Side-chain substitutions in a minibinder against an Araneus ventricosus protein

Target sequence: MTIKITKNSKAFTIISSYSSPYANFREILDELTDISTNINGEEYLIGGDFNAHSQRWGYRDEDSRGKQLQEFIAEKHIFLLNSSDSPPTFEHNNKQGWPDITMVSNHSLAAICEWDVL

Starting sequence of the 65-residue minibinder: MSVEELLRELGLRQVRVRIVKNVEDLEDPEVIRRKLPEAKRGFIVRFEDSKGNILAILVPYPKRR

Predicted starting complex, target first:
Amino acid sequence: MTIKITKNSKAFTIISSYSSPYANFREILDELTDISTNINGEEYLIGGDFNAHSQRWGYRDEDSRGKQLQEFIAEKHIFLLNSSDSPPTFEHNNKQGWPDITMVSNHSLAAICEWDVL
Amino acid sequence: MSVEELLRELGLRQVRVRIVKNVEDLEDPEVIRRKLPEAKRGFIVRFEDSKGNILAILVPYPKRR
């Protein structure tokens, strides 16, 4: 899902994504690549529930999805907004996690963004 | 061109992203809502202009991916 904010030929795109723990995660990352390619040169923000583990966004471990997402971030030169010490972003049935990831397309956008858990 | 310039042209100057653990618990009256068909999770993108006015959008996660 995308929301595009435009004025005077300038644009900012908000991308919302979800990957269930049973989905093929590489397909989700390929879809994000397609979206970012189609908006070529425009700035964007990706907010997603990726069911991925990494110490970079709060988990104590790293799983295959977390490794793939970190490789995607590095390859696309994307910037993670999550804090590694944030409180859990998800709580349900006595389970807690950090499946919610926020990324932005470039450093200058990251510098004007604040991130927290409500 | 930068998002900072775009925000300035829209009269906006700050972006805040807020992870929402439970959409039902939102109390902020400034959040622009659409009826969320059964979506319980998402995030808020919040903009503030130079006069302190707030524009906030609740962005739901898609149901199936």
């Amino acid at each position: 899902m995308t929301i595009k904010i435009t004025k005077n030929s300038k644009a900012f795109t908000i991308i919302s994504s979800y990957s269930s723990p049973y989905a093929n995660f590489r397909e989700i990352l390929d879809e994000l690549t397609d979206i970012s390619t189609n908006i070529n040169g425009e700035e964007y923000l990706i907010g997603g529930d990726f069911n991925a583990h990494s110490q970079r966004w709060g988990y104590r471990d790293e799983d295959s999805r977390g490794k793939q997402l970190q490789e995607f971030i590095a390859e696309k030169h994307i910037f993670l907004l999550n804090s590694s010490d944030s409180p859990p972003t998800f709580e349900h049935n006595n389970k807690q996690g950090w499946p919610d990831i926020t990324m932005v397309s470039n450093h200058s956008l990251a510098a004007i963004c604040e991130w927290d858990v409500l | 061109m930068s998002v900072e310039e775009l925000l300035r042209e829209l009269g906006l100057r700050q972006v805040r992203v807020r992870i929402v653990k439970n959409v039902e618990d939102l109390e902020d009256p400034e959040v622009i809502r659409r009826k969320l068909p059964e979506a319980k999770r998402g995030f808020i993108v919040r903009f503030e202009d130079s006069k302190g006015n707030i524009l906030a959008i609740l962005v739901p996660y898609p149901k199936r991916r």

The target was an endonuclease/exonuclease/phosphatase domain-containing protein from the spider Araneus ventricosus, possibly a single domain of it. All structures and binding effects described here were computed, and none was measured.

In the starting model, the binder's first strand paired with the target strand running from E114 to L118. The binder's helix lay against target K7, K10, F12, E43, L109 and I112, while its other two strands covered a largely hydrophobic surface that included I3, I5 and I14. Binder loop residues R41 and Y61 reached the target's acidic D49 and D100. Each trial altered the best design so far, termed the parent, and was compared with it.

The first trial made R18→Y in the binder's first strand, and the predicted verdict was an equivalent binder. Arginine had lain against target D116 and L118 and formed a salt bridge with D116. Tyrosine touched both residues but could not supply the charge, suggesting that this bridge was dispensable. The parent was retained.

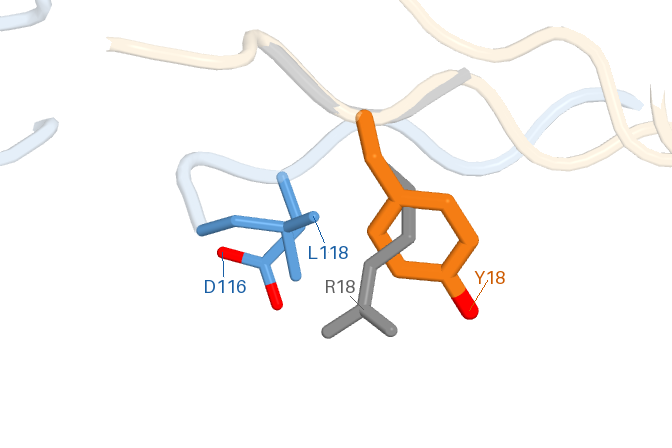
R18→Y beside target D116 and L118, with the old side chain in gray, the new one in orange and target residues in blue. Each close-up shows one of several predicted models, with close polar atoms joined by dashes; the text follows the consensus of the predictions, so the two can differ.

The next trial combined R16→L and E24→D, and the predicted effect on binding was favorable. In the first strand, R16 had formed salt bridges with target E114 and D116, whereas leucine simply rested against E114. Loop position 24 had no lasting contact with either side chain. Binder V3 also moved from target F12 toward N106 and S108, but it had done so in the first trial without benefit. The contacts did not explain the gain, and neither substitution was tested alone. Both were carried forward.

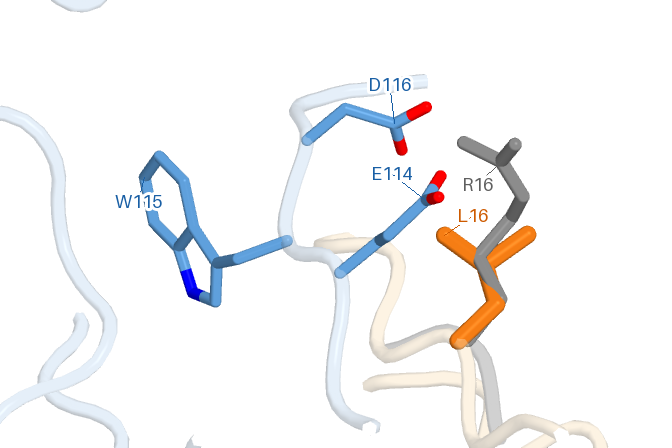
R16→L with target E114, W115 and D116.

Once L10→V was made in the binder's helix, the modelled interaction was preserved at about the parent's level. Leucine had reached target K7 and K10, but the shorter valine held no stable contact. Packing against these lysines therefore seemed to contribute little. Leucine was kept.

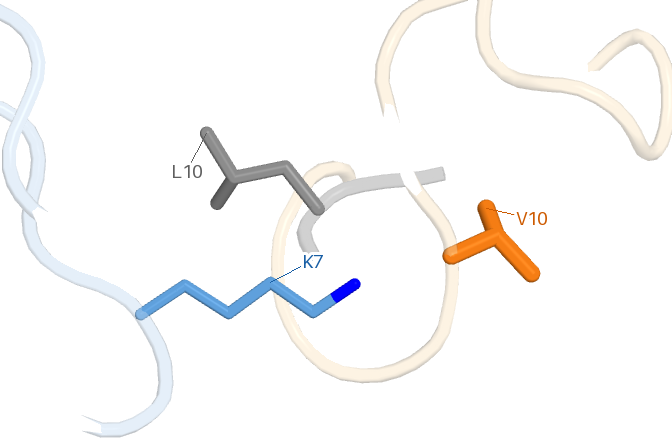
L10→V near target K7, with the old binder superimposed on the new pose.

Against the target, L6→R made for a better predicted binder. This helix leucine had lain against target K10 and E43, offering a hydrocarbon side chain to charged neighbors. Arginine formed a salt bridge with E43 and both touched G41 and hydrogen-bonded to its backbone. Pairing a positive charge with the nearby carboxylate was a plausible source of the gain, although binder L7 also shifted and I57 reached target I5. The variant became the parent.

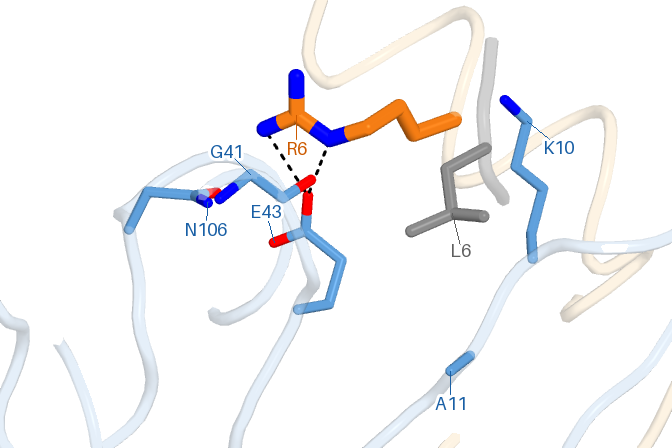
L6→R among target K10, A11, G41, E43 and N106.

For L12→I, in the loop following the binder's helix, the computed verdict was an improved binder. Both isomers sat against target F12. Nearby, binder L7 regained target I112, V3 met E43, and R6 touched K10 while losing its hydrogen bond to G41. The β-branched isoleucine may have seated the helix more favorably, though the unchanged partner at position 12 left the cause uncertain. I12 was carried forward.

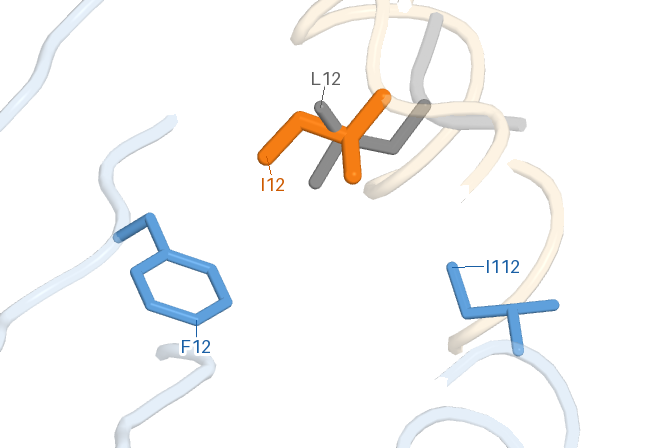
L12→I beside target F12 and I112.

At the same position, the predicted effect of I12→W was strongly detrimental. Tryptophan lost the contact with target F12 and lay against K7 instead, while binder V3 lost E43 and N106 and binder M1 lost K10. The indole was probably too large for a space that accepted leucine and isoleucine, and so disturbed the helix. The substitution was discarded.

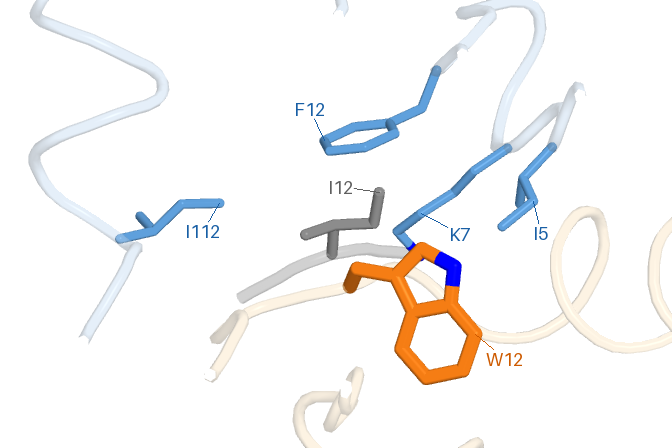
I12→W with target I5, K7, F12 and I112.

With Q14→R in the first strand, predicted binding stayed close to that of the parent. Glutamine had hydrogen-bonded to target E114. Arginine might have paired with that carboxylate, but in the model it only grazed I112. The lost hydrogen bond appeared to matter little, and the parent stood.

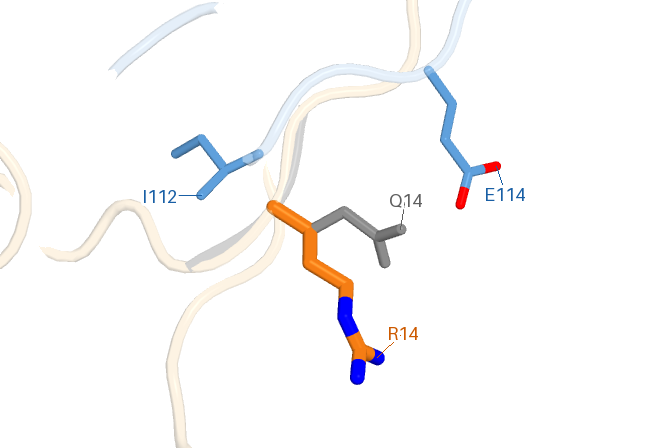
Q14→R near target I112 and E114.

The loop substitution K51→N made for an essentially unchanged binder in the prediction. Neither lysine nor asparagine engaged the target consistently, so removing this charge had no evident bearing on the interface. It was not adopted.

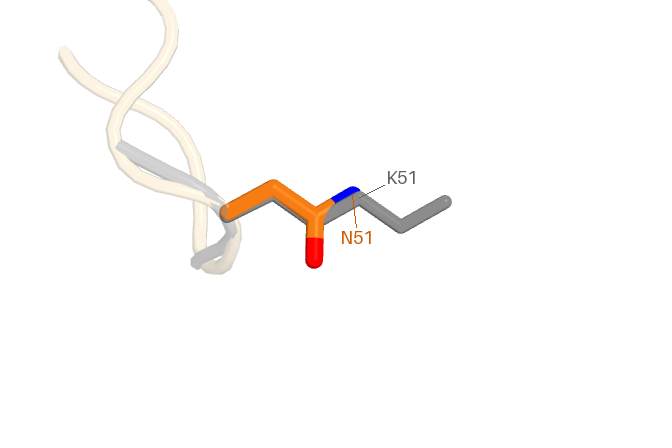
K51→N, with no target residue close enough to be drawn.

For E9→Q together with R18→H, the predicted verdict was an equivalent binder. In the helix, glutamine kept the backbone hydrogen bond to target N8 and added contact with K10. In the strand, histidine replaced the salt bridge to target D116 with a hydrogen bond and touched L118. As with tyrosine, position 18 seemed able to do without arginine. Neither change was kept.

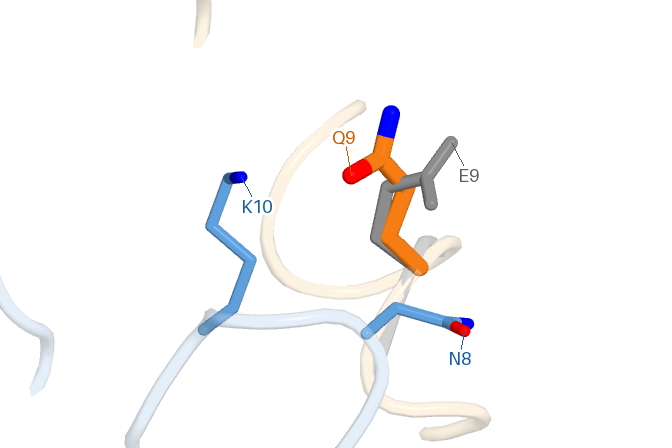
E9→Q beside target N8 and K10.

The computed effect of R41→Q was neutral. This loop arginine had formed salt bridges with target D49 and D100 and rested on F90, and glutamine retained only the F90 contact. Charged groups must shed water to pair, a cost that may have offset much of what the bridges supplied. R41 remained in the parent.

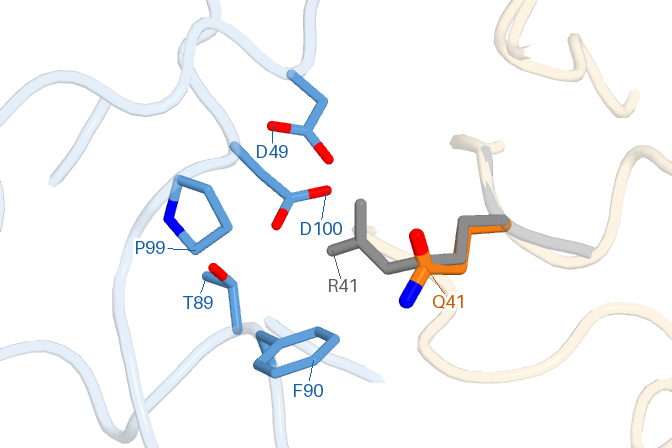
R41→Q with target D49, T89, F90, P99 and D100.

Once V15→I and V45→L were made together, the modelled interaction was undermined. In the first strand, I15 kept valine's backbone hydrogen bonds to target I112 and E114 and its contact with C113, and added packing against I112. In the second strand, the new leucine reached the target's own L45 as well as I14. The helix shifted, however, with binder V3 losing target E43 and N106, and binder E4, L7 and R8 meeting I3, I5 and T6. The added bulk may have displaced the binder, but this trial could not assign that to either substitution. Both were rejected.

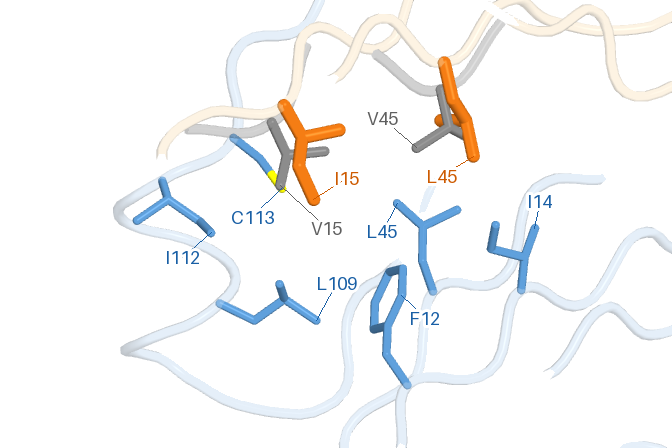
V15→I and V45→L among target F12, I14, L45, L109, I112 and C113.

Near the binder's C-terminus, R64→V made for a binder predicted to be much like the parent. Arginine had lain against target Y18. Valine did not, but the neighboring binder K63 took up that contact and may have compensated. The parent was unchanged.

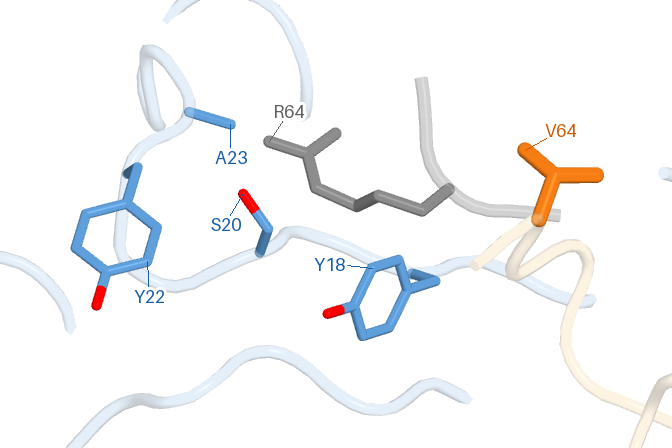
R64→V near target Y18, S20, Y22 and A23.

For F43→Y in the second strand, the modelled verdict was again an equivalent binder. Phenylalanine had covered target I14, S16, L45 and G47. Tyrosine lost L45 but added hydrogen bonds to the backbone of I15 and G47. These plausibly just repaid the cost of burying a hydroxyl, and phenylalanine was retained.

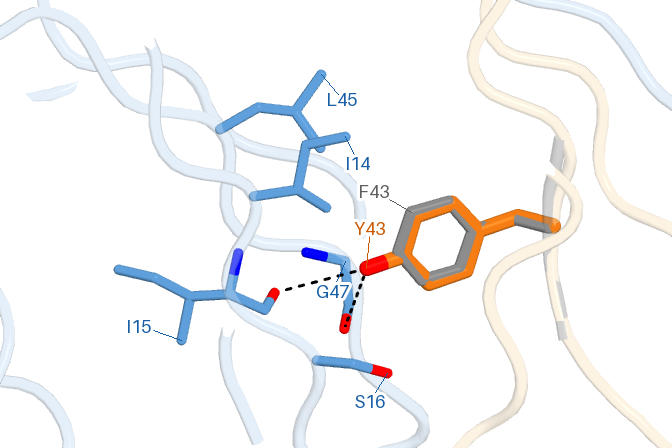
F43→Y against target I14, I15, S16, L45 and G47.

The predicted effect of L36→V was neutral as well. Both side chains at this loop position touched target M1, so the smaller hydrophobic residue was apparently sufficient. The substitution was not carried forward.

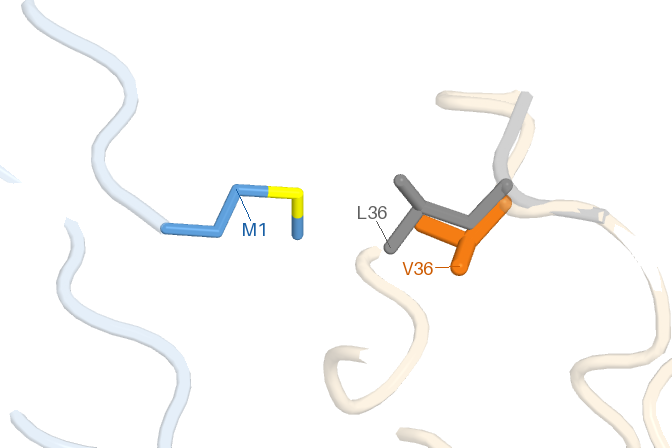
L36→V beside target M1.

Once Q14→M and V45→F were introduced, the predicted interaction was weakened. Methionine gave up the hydrogen bond to target E114 and only brushed I112. Phenylalanine reached target I5, F12 and L45 in addition to valine's partner I14, but binder F43 lost S16, R6 lost K10 and E9 lost its hydrogen bond to N8. Since Q14→R had shed the same E114 bond without penalty, crowding at position 45 was the likelier cause, although it was not isolated. The pair was discarded.

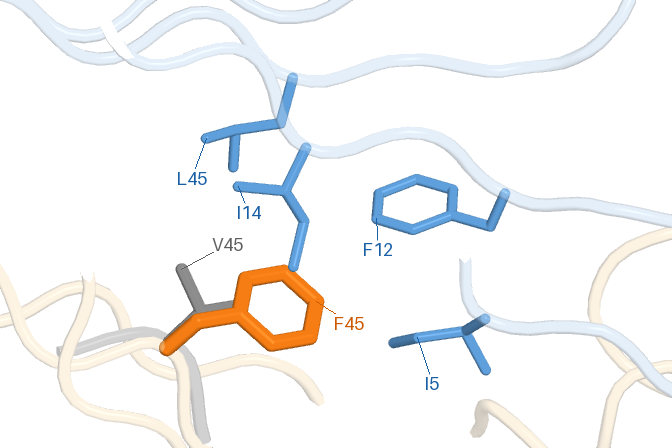
V45→F with target I5, F12, I14 and L45.

Against the target, V15→I with L58→A made for an unchanged binder by computation. I15 preserved the strand pairing and the contact with target C113, and also touched F12. Position 58, in the third strand, had no persistent target contact before or after. The tolerance of I15 here pointed to V45→L as the more probable cause of the earlier loss, provided that L58→A had not masked a penalty. The parent was retained.

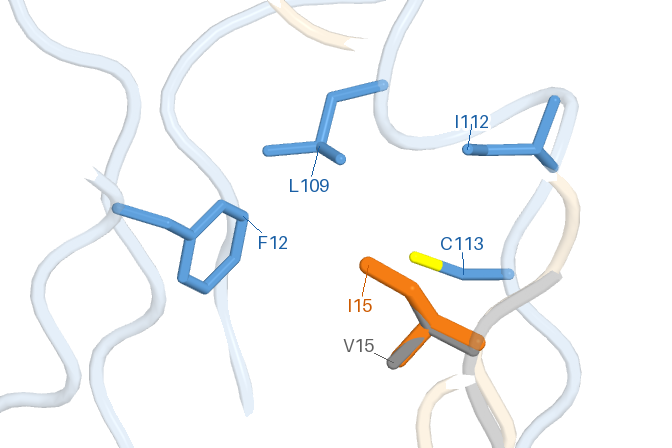
V15→I among target F12, L109, I112 and C113.

For the loop substitutions K21→R and Y61→L, the predicted verdict was an equivalent binder. Arginine kept lysine's contact with target T89 and its salt bridge to E91, and added contact with V117 and a hydrogen bond to the L118 backbone. Leucine kept only target G48, losing tyrosine's packing against D49 and D100 and its hydrogen bond to D100. A gain may have cancelled a loss, or both changes may have been minor. Neither was adopted.

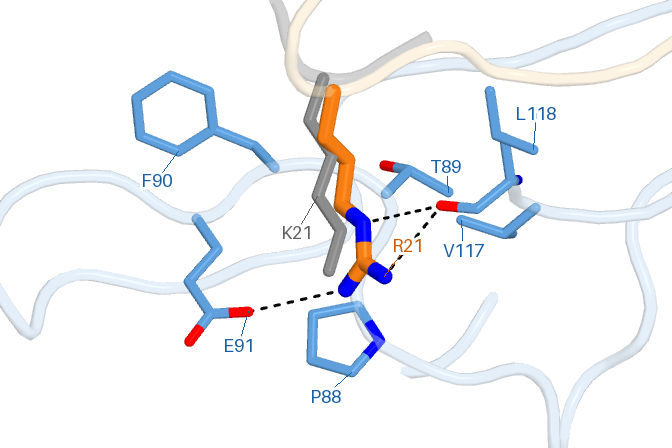
K21→R with target P88, T89, F90, E91, V117 and L118.

The best design overall was thus the one obtained in the fifth trial, carrying L6→R, L12→I, R16→L and E24→D. It was predicted to bind far better than the starting design, and its interface was modelled with confidence.

Final sequence: MSVEERLRELGIRQVLVRIVKNVDDLEDPEVIRRKLPEAKRGFIVRFEDSKGNILAILVPYPKRR

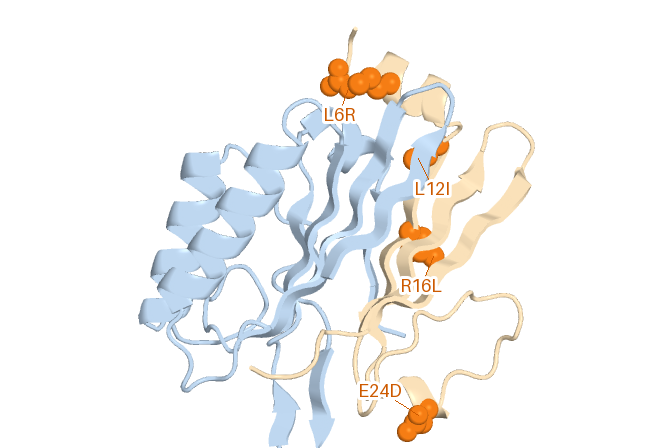
The final complex, with the target in pale blue, the binder in pale orange and the side chains that differ from the start as orange spheres.

Taken together, the predictions favored a binder that paired with the target's I112–L118 strand through the backbone of V15, V17 and I19, and covered the surface around target I3, I5, F12 and I14 with F43, V45, F47 and V59. Of these binder residues, V17, I19, F47 and V59 were never varied, so their importance was inferred from structure alone. Position 43 accepted either phenylalanine or tyrosine. The clearest preferences were for arginine at position 6, opposite target E43, and a compact aliphatic residue, best isoleucine, at position 12 against target F12. Leucine at position 16 was favored only in combination with D24.

The predictions argued against tryptophan at position 12 and, less directly, against anything larger than valine at position 45, even where it touched more of the target. Side-chain hydrogen bonds and salt bridges from binder positions 14, 18 and 41 could each be given up at little predicted cost. On this target, the models favored a close hydrophobic fit and a well-placed charge over added bulk or additional polar contacts.